Side-chain replacements in a minibinder against shikimate kinase

The target is shikimate kinase from Nitrosospira multiformis: MISTDAVAPAVDVKGEAGDRAATGNIFLVGMMGAGKTTVGRLLSHFLEKTFYDSDREIQKRTGVSIPTIFEIEGEEGFRRRETEILSELMNARNIILATGGGAVLSGVNRAMLKHGGTVIYLRASIDDLWRRTRHDKNRPLLQTSDPRARLAELFVQRDPLYRETAHIVVESGKRSPRHLAQSLAQQLTISSRTG

The starting design is a 75-residue minibinder: SEIERKVKELEAAFDRAMELAETKPVDPEFIEDIKRILEKAEKLYNSPSATEQQRTILRAGVKFLKKKIREIEAQ

The site is largely helical. Binder helix 1 lies against target Gly107, Val108, Lys114 and His115, while helix 3 runs from target Glu76, Arg80 and Glu84 to a nonpolar patch around Met90 and Met112. All structures and effects on binding are computed, not measured. Each step alters the current lead, the best binder so far.

The first step changes glutamate 22 to aspartate in helix 1, where the glutamate rests against target His115 and hydrogen-bonds to it. The predicted consequence is strengthened binding, and the variant becomes the current lead. Asp22 keeps the hydrogen bond, while binder Met18 gains contact with target Ala111 and binder Glu19 with His115. The shorter side chain may let the helix settle closer.

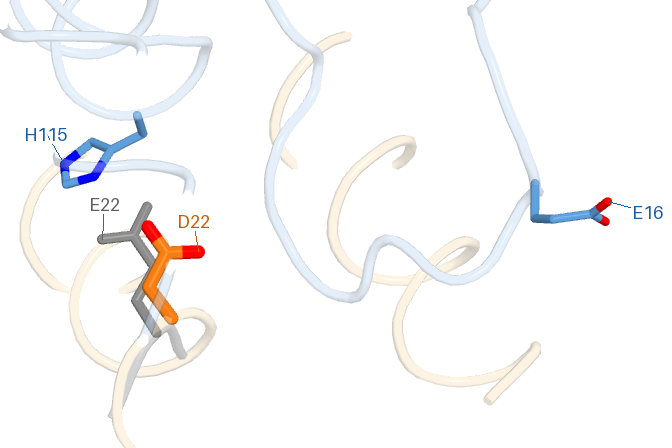
Glutamate 22 to aspartate, with the old side chain gray, the new one orange, and target Glu16 and His115 blue. Throughout, dashed lines are the polar contacts of just the one model drawn; only those that persist from model to model count as bonds in the text.

Next comes aspartate 15 to isoleucine. This helix 1 aspartate touches target Ala111, forms a salt bridge with Lys114 and hydrogen-bonds to His115. The swap is expected to leave a weaker binder and is dropped. Ile15 touches only target Gly107, and binder Glu11 loses its hydrogen bonds to the target backbone at Gly107 and Val108. The new packing probably cannot repay the lost polar interactions.

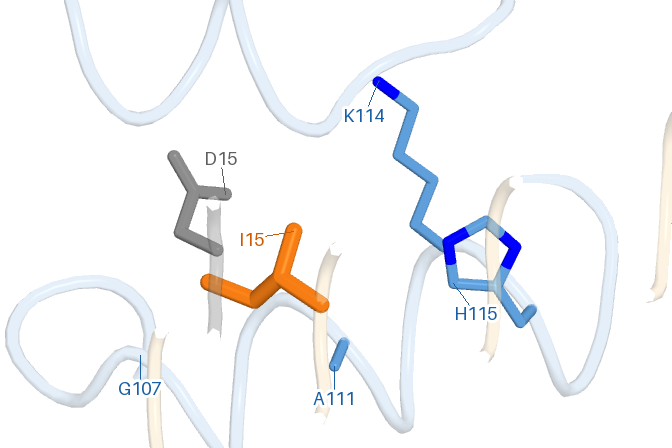
Aspartate 15 to isoleucine, with target Gly107, Ala111, Lys114 and His115.

The third step combines aspartate 15 to lysine, methionine 18 to glutamate and isoleucine 57 to alanine. On the target, the aspartate pairs with Lys114, the methionine meets Ala111 and His115, and the isoleucine touches Val108. Against the current lead, the set sharply lowers predicted affinity and is discarded. No reliable binding arrangement emerges. Charge repulsion and lost nonpolar packing are both plausible causes, but cannot be separated.

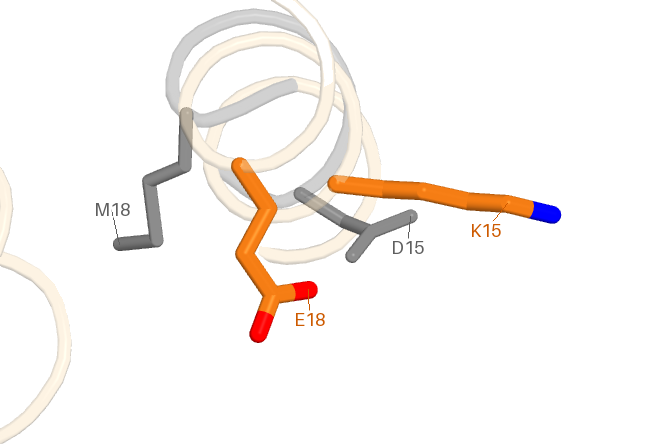
Aspartate 15 to lysine and methionine 18 to glutamate, with the earlier binder superimposed on the variant.

Glutamate 11 to isoleucine, threonine 51 to aspartate and phenylalanine 64 to isoleucine follow together. The glutamate bonds to the backbone of target Gly107 and Val108, the threonine grazes target Glu76, and the phenylalanine lies against target Met90, Met112, His115 and Gly116. With these in place, modelled binding falls steeply, and the current lead stands. The binder's placement becomes uncertain. Losing the broad aromatic contact may contribute, though no replacement is tested alone.

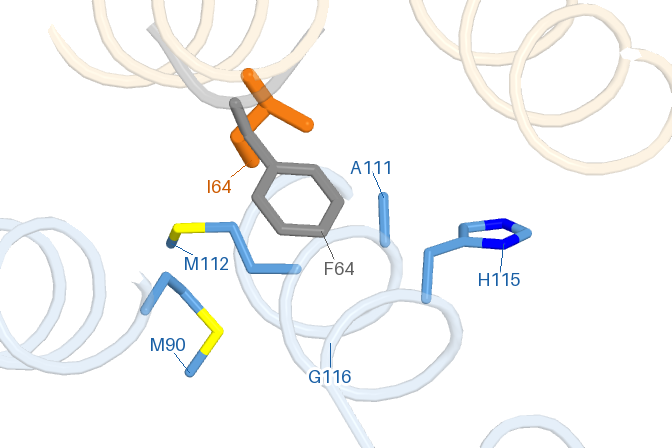
Phenylalanine 64 to isoleucine, with target Met90, Ala111, Met112, His115 and Gly116.

The fifth step is alanine 60 to tyrosine, at a helix 3 position whose methyl group touches target Met112. The computed consequence is greatly weakened binding, so alanine stays. The complex cannot be modelled with confidence. A phenol ring is probably too large where the helix sits so close to the target.

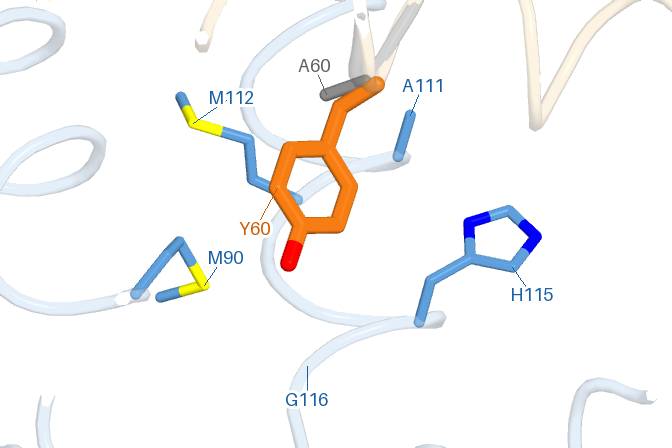
Alanine 60 to tyrosine, with the earlier binder superimposed and target Met90, Ala111, Met112, His115 and Gly116.

The next step joins aspartate 22 to glutamate, glutamine 53 to serine and glutamine 54 to aspartate in one variant. Binder Asp22 bonds to target His115, Gln53 touches target Glu76 and Arg80, and binder Gln54 has no lasting partner. Swapping these in is predicted to leave an about equally good binder, and they are not kept. Glu22 retains the histidine bond and Ser53 hydrogen-bonds to Glu76 and Arg80, but binder Met18 leaves target Ala111 and binder Glu11 loses its bond to target Gly107. Gains and losses may cancel.

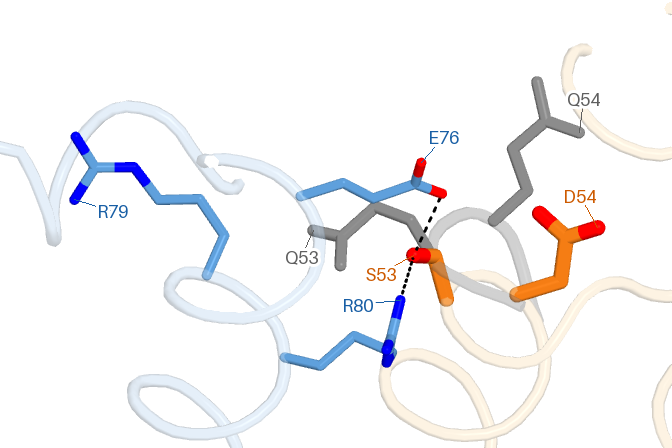
Glutamine 53 to serine and glutamine 54 to aspartate, with target Glu76, Arg79 and Arg80.

Threonine 56 to tryptophan alters a helix 3 residue nestled against target Arg80, Thr83 and Glu84. With the current lead as the baseline, it greatly lowers computed affinity and is rejected. The model finds no dependable docking position. The likely explanation is that a space suited to compact threonine cannot hold an indole ring.

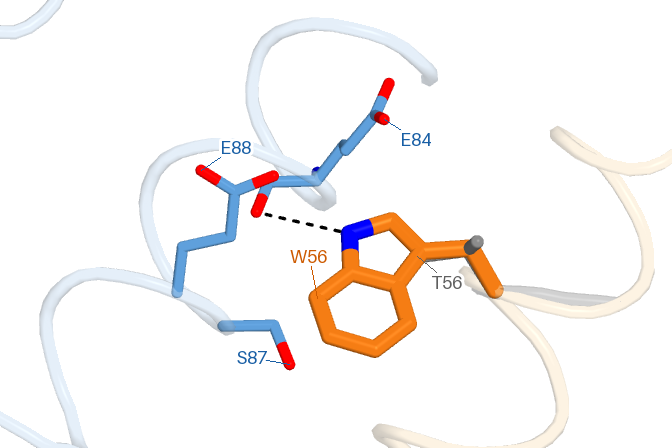
Threonine 56 to tryptophan, with the earlier binder superimposed and target Glu84, Ser87 and Glu88.

The eighth step combines aspartate 15 to isoleucine, glutamate 52 to proline and glycine 61 to methionine. On the target, the aspartate engages Ala111, Lys114 and His115, the glutamate touches Arg80, and the glycine only brushes Val108. With all three in place, predicted binding rises, and this becomes the current lead. Met61 packs against target Val108, binder Phe14 gains contact with Val108 and Ala111, and Pro52 still meets Arg80. Ile15 again touches target Gly107, and binder Glu11 again loses its bonds to the target backbone. Since Ile15 alone is unfavorable, the gain appears to need one or both companions, plausibly through better burial of Val108.

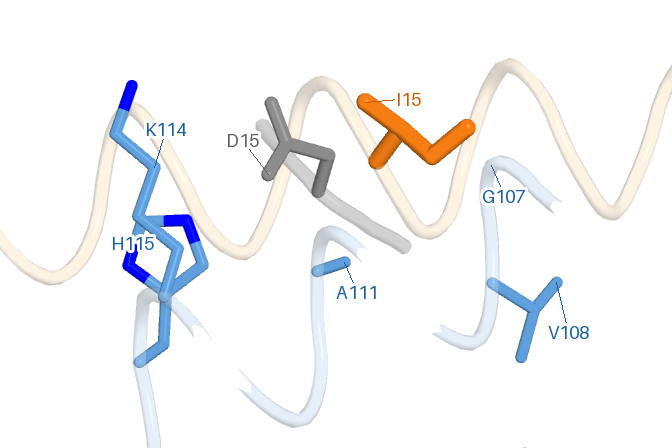
Aspartate 15 to isoleucine, with target Gly107, Val108, Ala111, Lys114 and His115.

Lysine 68 to threonine replaces a helix 3 side chain that hydrogen-bonds to the backbone of target His115. The modelled consequence is preserved binding, and the current lead is unchanged. Thr68 has no persistent target contact, while binder Met18 meets target Ala111 and binder Lys67 meets target Asn91. The lysine's bond seems either minor or readily offset.

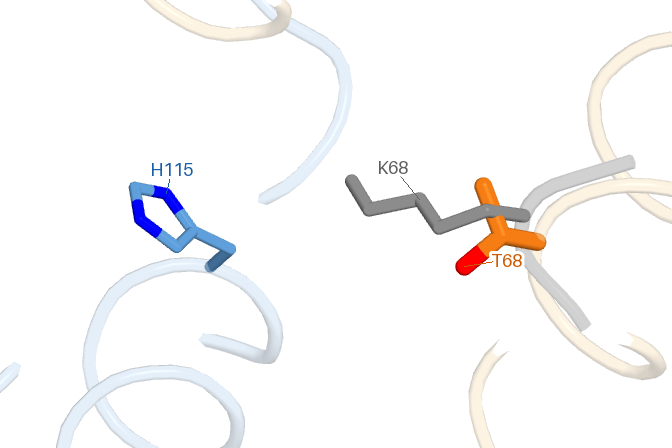
Lysine 68 to threonine, with target His115.

Serine 47 to aspartate changes a loop residue with no stable target contact. The swap is expected to leave an equally good binder and is not adopted. Asp47 also finds no partner, which probably explains the result, although contacts appear elsewhere, including binder Ala21 with target Glu16.

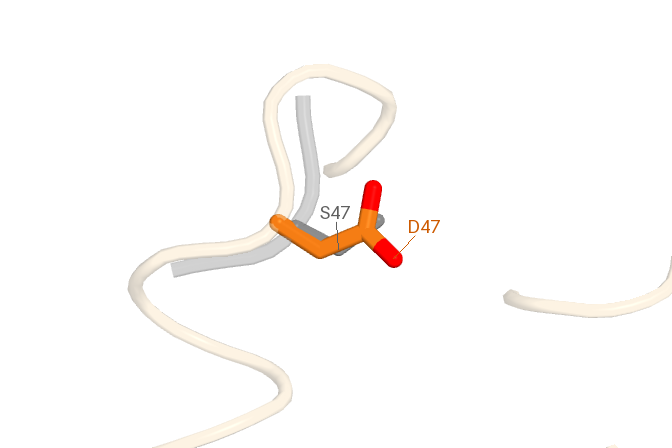
Serine 47 to aspartate, with no target residue near enough to show.

The eleventh step is lysine 63 to asparagine in helix 3, where the lysine only skims target Ser87, Glu88 and Asn91. Relative to the current lead, it slightly raises predicted affinity and is carried forward. Asn63 hydrogen-bonds to Asn91 and to both the side chain and backbone of Ser87. A short amide that donates and accepts hydrogen bonds apparently suits these neutral polar partners better than a long, flexible amine.

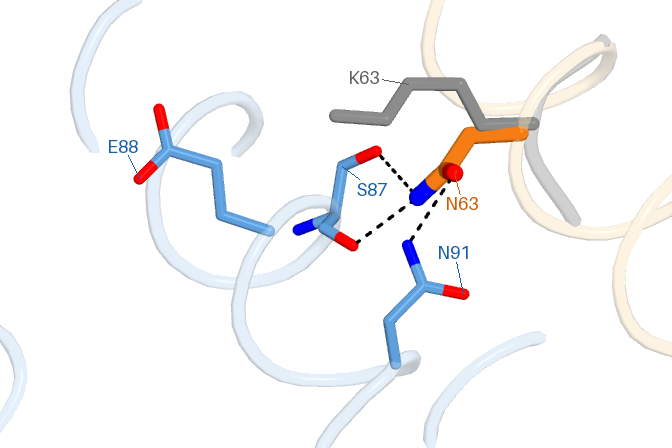
Lysine 63 to asparagine, with target Ser87, Glu88 and Asn91.

Glutamine 53 to threonine follows, at a residue now in only marginal contact with target Glu76 and Arg80. With threonine in place, computed binding stays level, and glutamine is retained. Thr53 hydrogen-bonds to both target residues, as serine does. Such bonds may gain little because these charged groups already interact well with water.

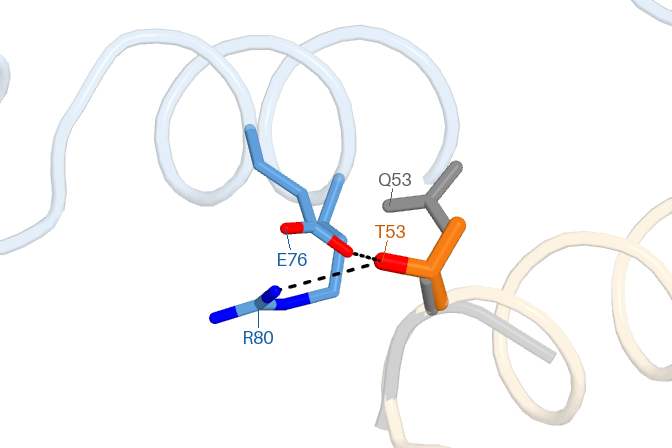
Glutamine 53 to threonine, with target Glu76 and Arg80.

Isoleucine 34 to valine shortens a helix 2 residue that has no regular contact with the target. The predicted consequence is preserved binding, and the replacement is set aside. Val34 likewise stays off the interface. Target Asp19 gains a salt bridge with binder Lys68 but also lies near the like charge of binder Asp22, effects that may balance.

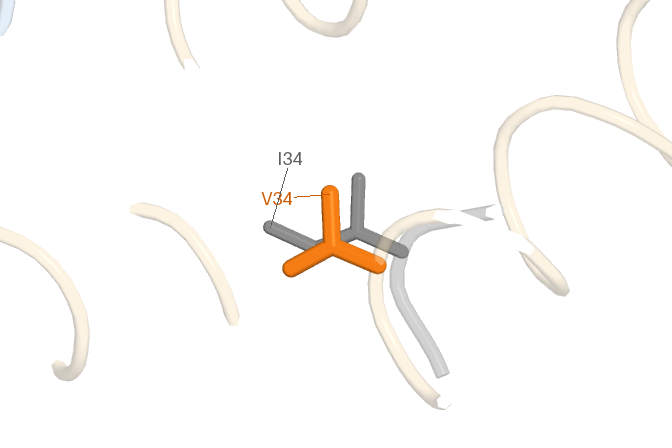
Isoleucine 34 to valine, shown without target residues.

The fourteenth step groups lysine 43 to alanine, serine 47 to aspartate and lysine 68 to valine. Only Lys68 has a steady partner, the backbone of target His115. Swapping in the set leaves a binder modelled as about equally good, so the current lead remains. Val68 scarcely reaches His115 and binder Glu19 loses its salt bridge to target Lys114, while binder Phe14 and Met18 gain target Met112 and Ala111, respectively. Added packing may offset the polar losses.

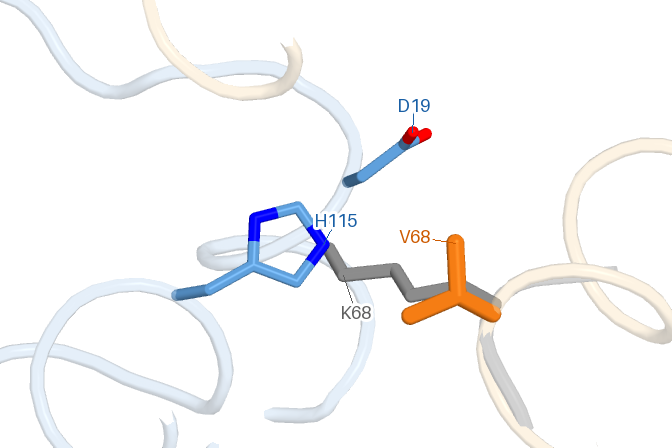
Lysine 68 to valine, with target Asp19 and His115.

Proline 52 to glutamate restores the starting residue where the proline leans on target Arg80. This keeps predicted affinity at the baseline of the current lead, and proline stays. Glu52 touches the same arginine without forming a salt bridge. Proline thus seems dispensable, which points indirectly to Met61 in the eighth step's gain.

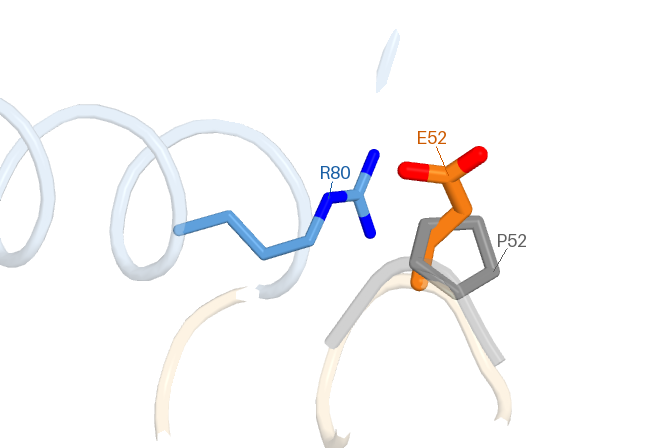
Proline 52 to glutamate, with target Arg80.

Aspartate 22 to lysine reverses the charge of a residue that touches and hydrogen-bonds to target His115. With lysine in place, modelled binding falls, and aspartate is kept. Lys22 still touches the histidine and forms a salt bridge with target Glu16, but it loses the hydrogen bond and sits near target Lys114. That loss and the charge repulsion probably outweigh the new pairing.

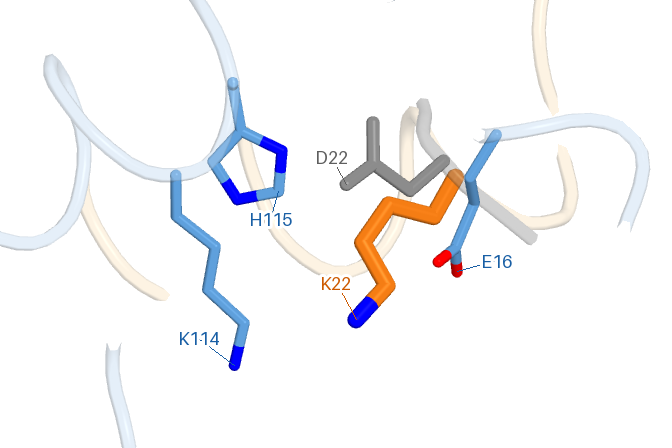
Aspartate 22 to lysine, with target Glu16, Lys114 and His115.

Next is phenylalanine 14 to leucine in helix 1, where the ring covers target Val108 and Ala111. The computed consequence is much weaker binding, and the variant is dropped. Leu14 reaches only Ala111 and the binder shifts. Binder Glu11 gains bonds to target Ser106 and Gly107, but binder Asn63 loses its bonds to target Ser87. The ring appears to help set the position of both contacting helices.

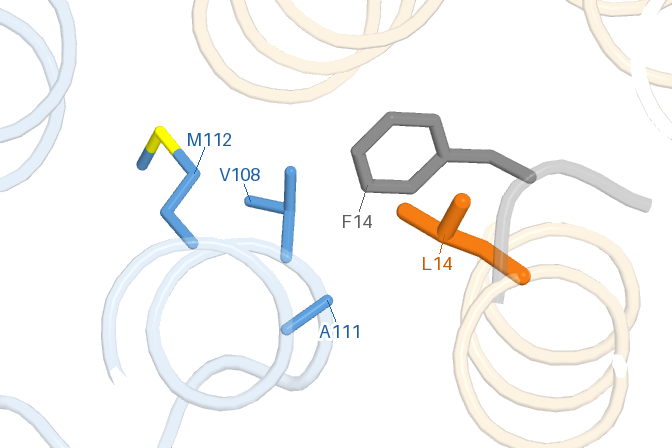
Phenylalanine 14 to leucine, with target Val108, Ala111 and Met112.

Aspartate 22 to glutamine puts a longer, neutral side chain in place of the carboxylate bonded to target His115. The swap is predicted to leave a weaker binder and is not retained. Gln22 keeps that bond and adds one to the backbone of target Lys114, yet binder Ile57, Phe64 and Arg70 lose interactions with target Val108, Gly116 and Asn91, respectively. Extra length or lost charge may disturb the seating of helix 3.

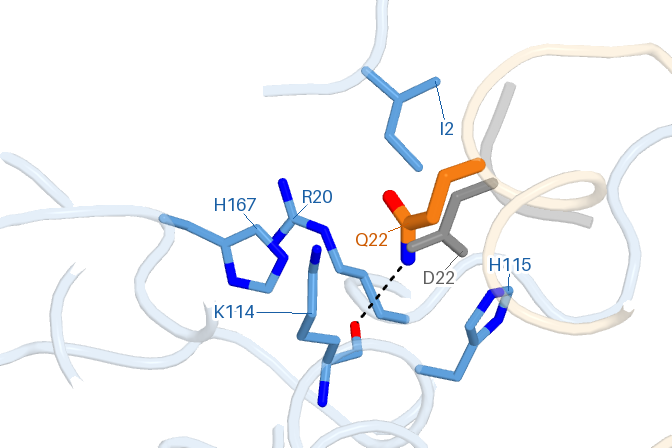
Aspartate 22 to glutamine, with the earlier binder superimposed and target Ile2, Arg20, Lys114, His115 and His167.

The nineteenth step combines alanine 21 to arginine, alanine 60 to leucine and phenylalanine 64 to methionine. Binder Ala21 grazes target Glu16, Ala60 touches target Met112, and Phe64 spans target Met90, Met112, His115 and Gly116. Compared with the current lead, the set sharply lowers expected affinity and is discarded. No trustworthy complex results. Crowding at position 60 and loss of the ring at 64 would fit earlier steps, but neither is isolated here.

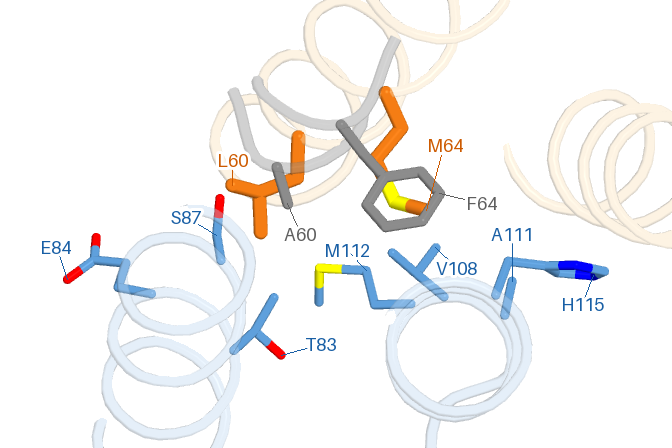
Phenylalanine 64 to methionine and alanine 60 to leucine, with target Thr83, Glu84, Ser87, Val108, Ala111, Met112 and His115.

The best design overall comes from the eleventh step: SEIERKVKELEAAFIRAMELADTKPVDPEFIEDIKRILEKAEKLYNSPSATPQQRTILRAMVNFLKKKIREIEAQ

It carries Ile15, Asp22, Pro52, Met61 and Asn63 as replacements. Its interface is modelled with confidence, and its predicted binding is far better than that of the starting design.

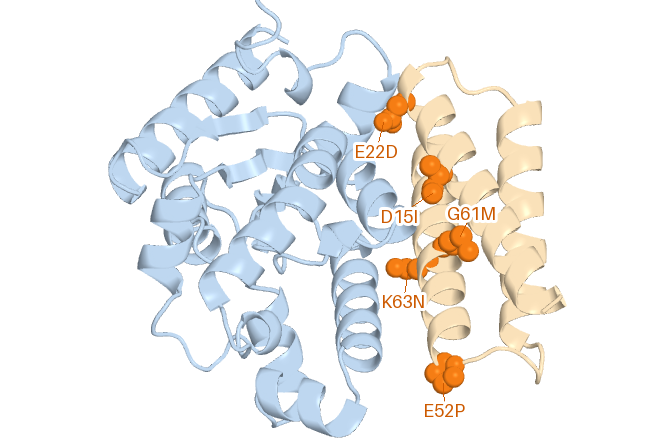
The final complex, with the target pale blue, the binder pale orange and side chains that differ from the start as orange spheres.

The predictions favor a binder that covers target Val108, Ala111, Met112 and Met90 with nonpolar side chains. On the binder, this means an aromatic ring at 14, Ile57 and Met61 against the valine, and probably a ring at 64, although the evidence for 57, 61 and 64 comes only from combined replacements. Compact residues suit 56 and 60. Around this core, short polar side chains are favored: aspartate at 22 for target His115 and, by a slight margin, asparagine at 63 for target Ser87 and Asn91. Binder positions 34, 43, 47, 52, 53, 54 and 68 tolerate the replacements tried. The predictions disfavor large aromatics at 56 or 60, leucine at 14, lysine or glutamine at 22, and giving up the polar contacts of Asp15 without added packing elsewhere.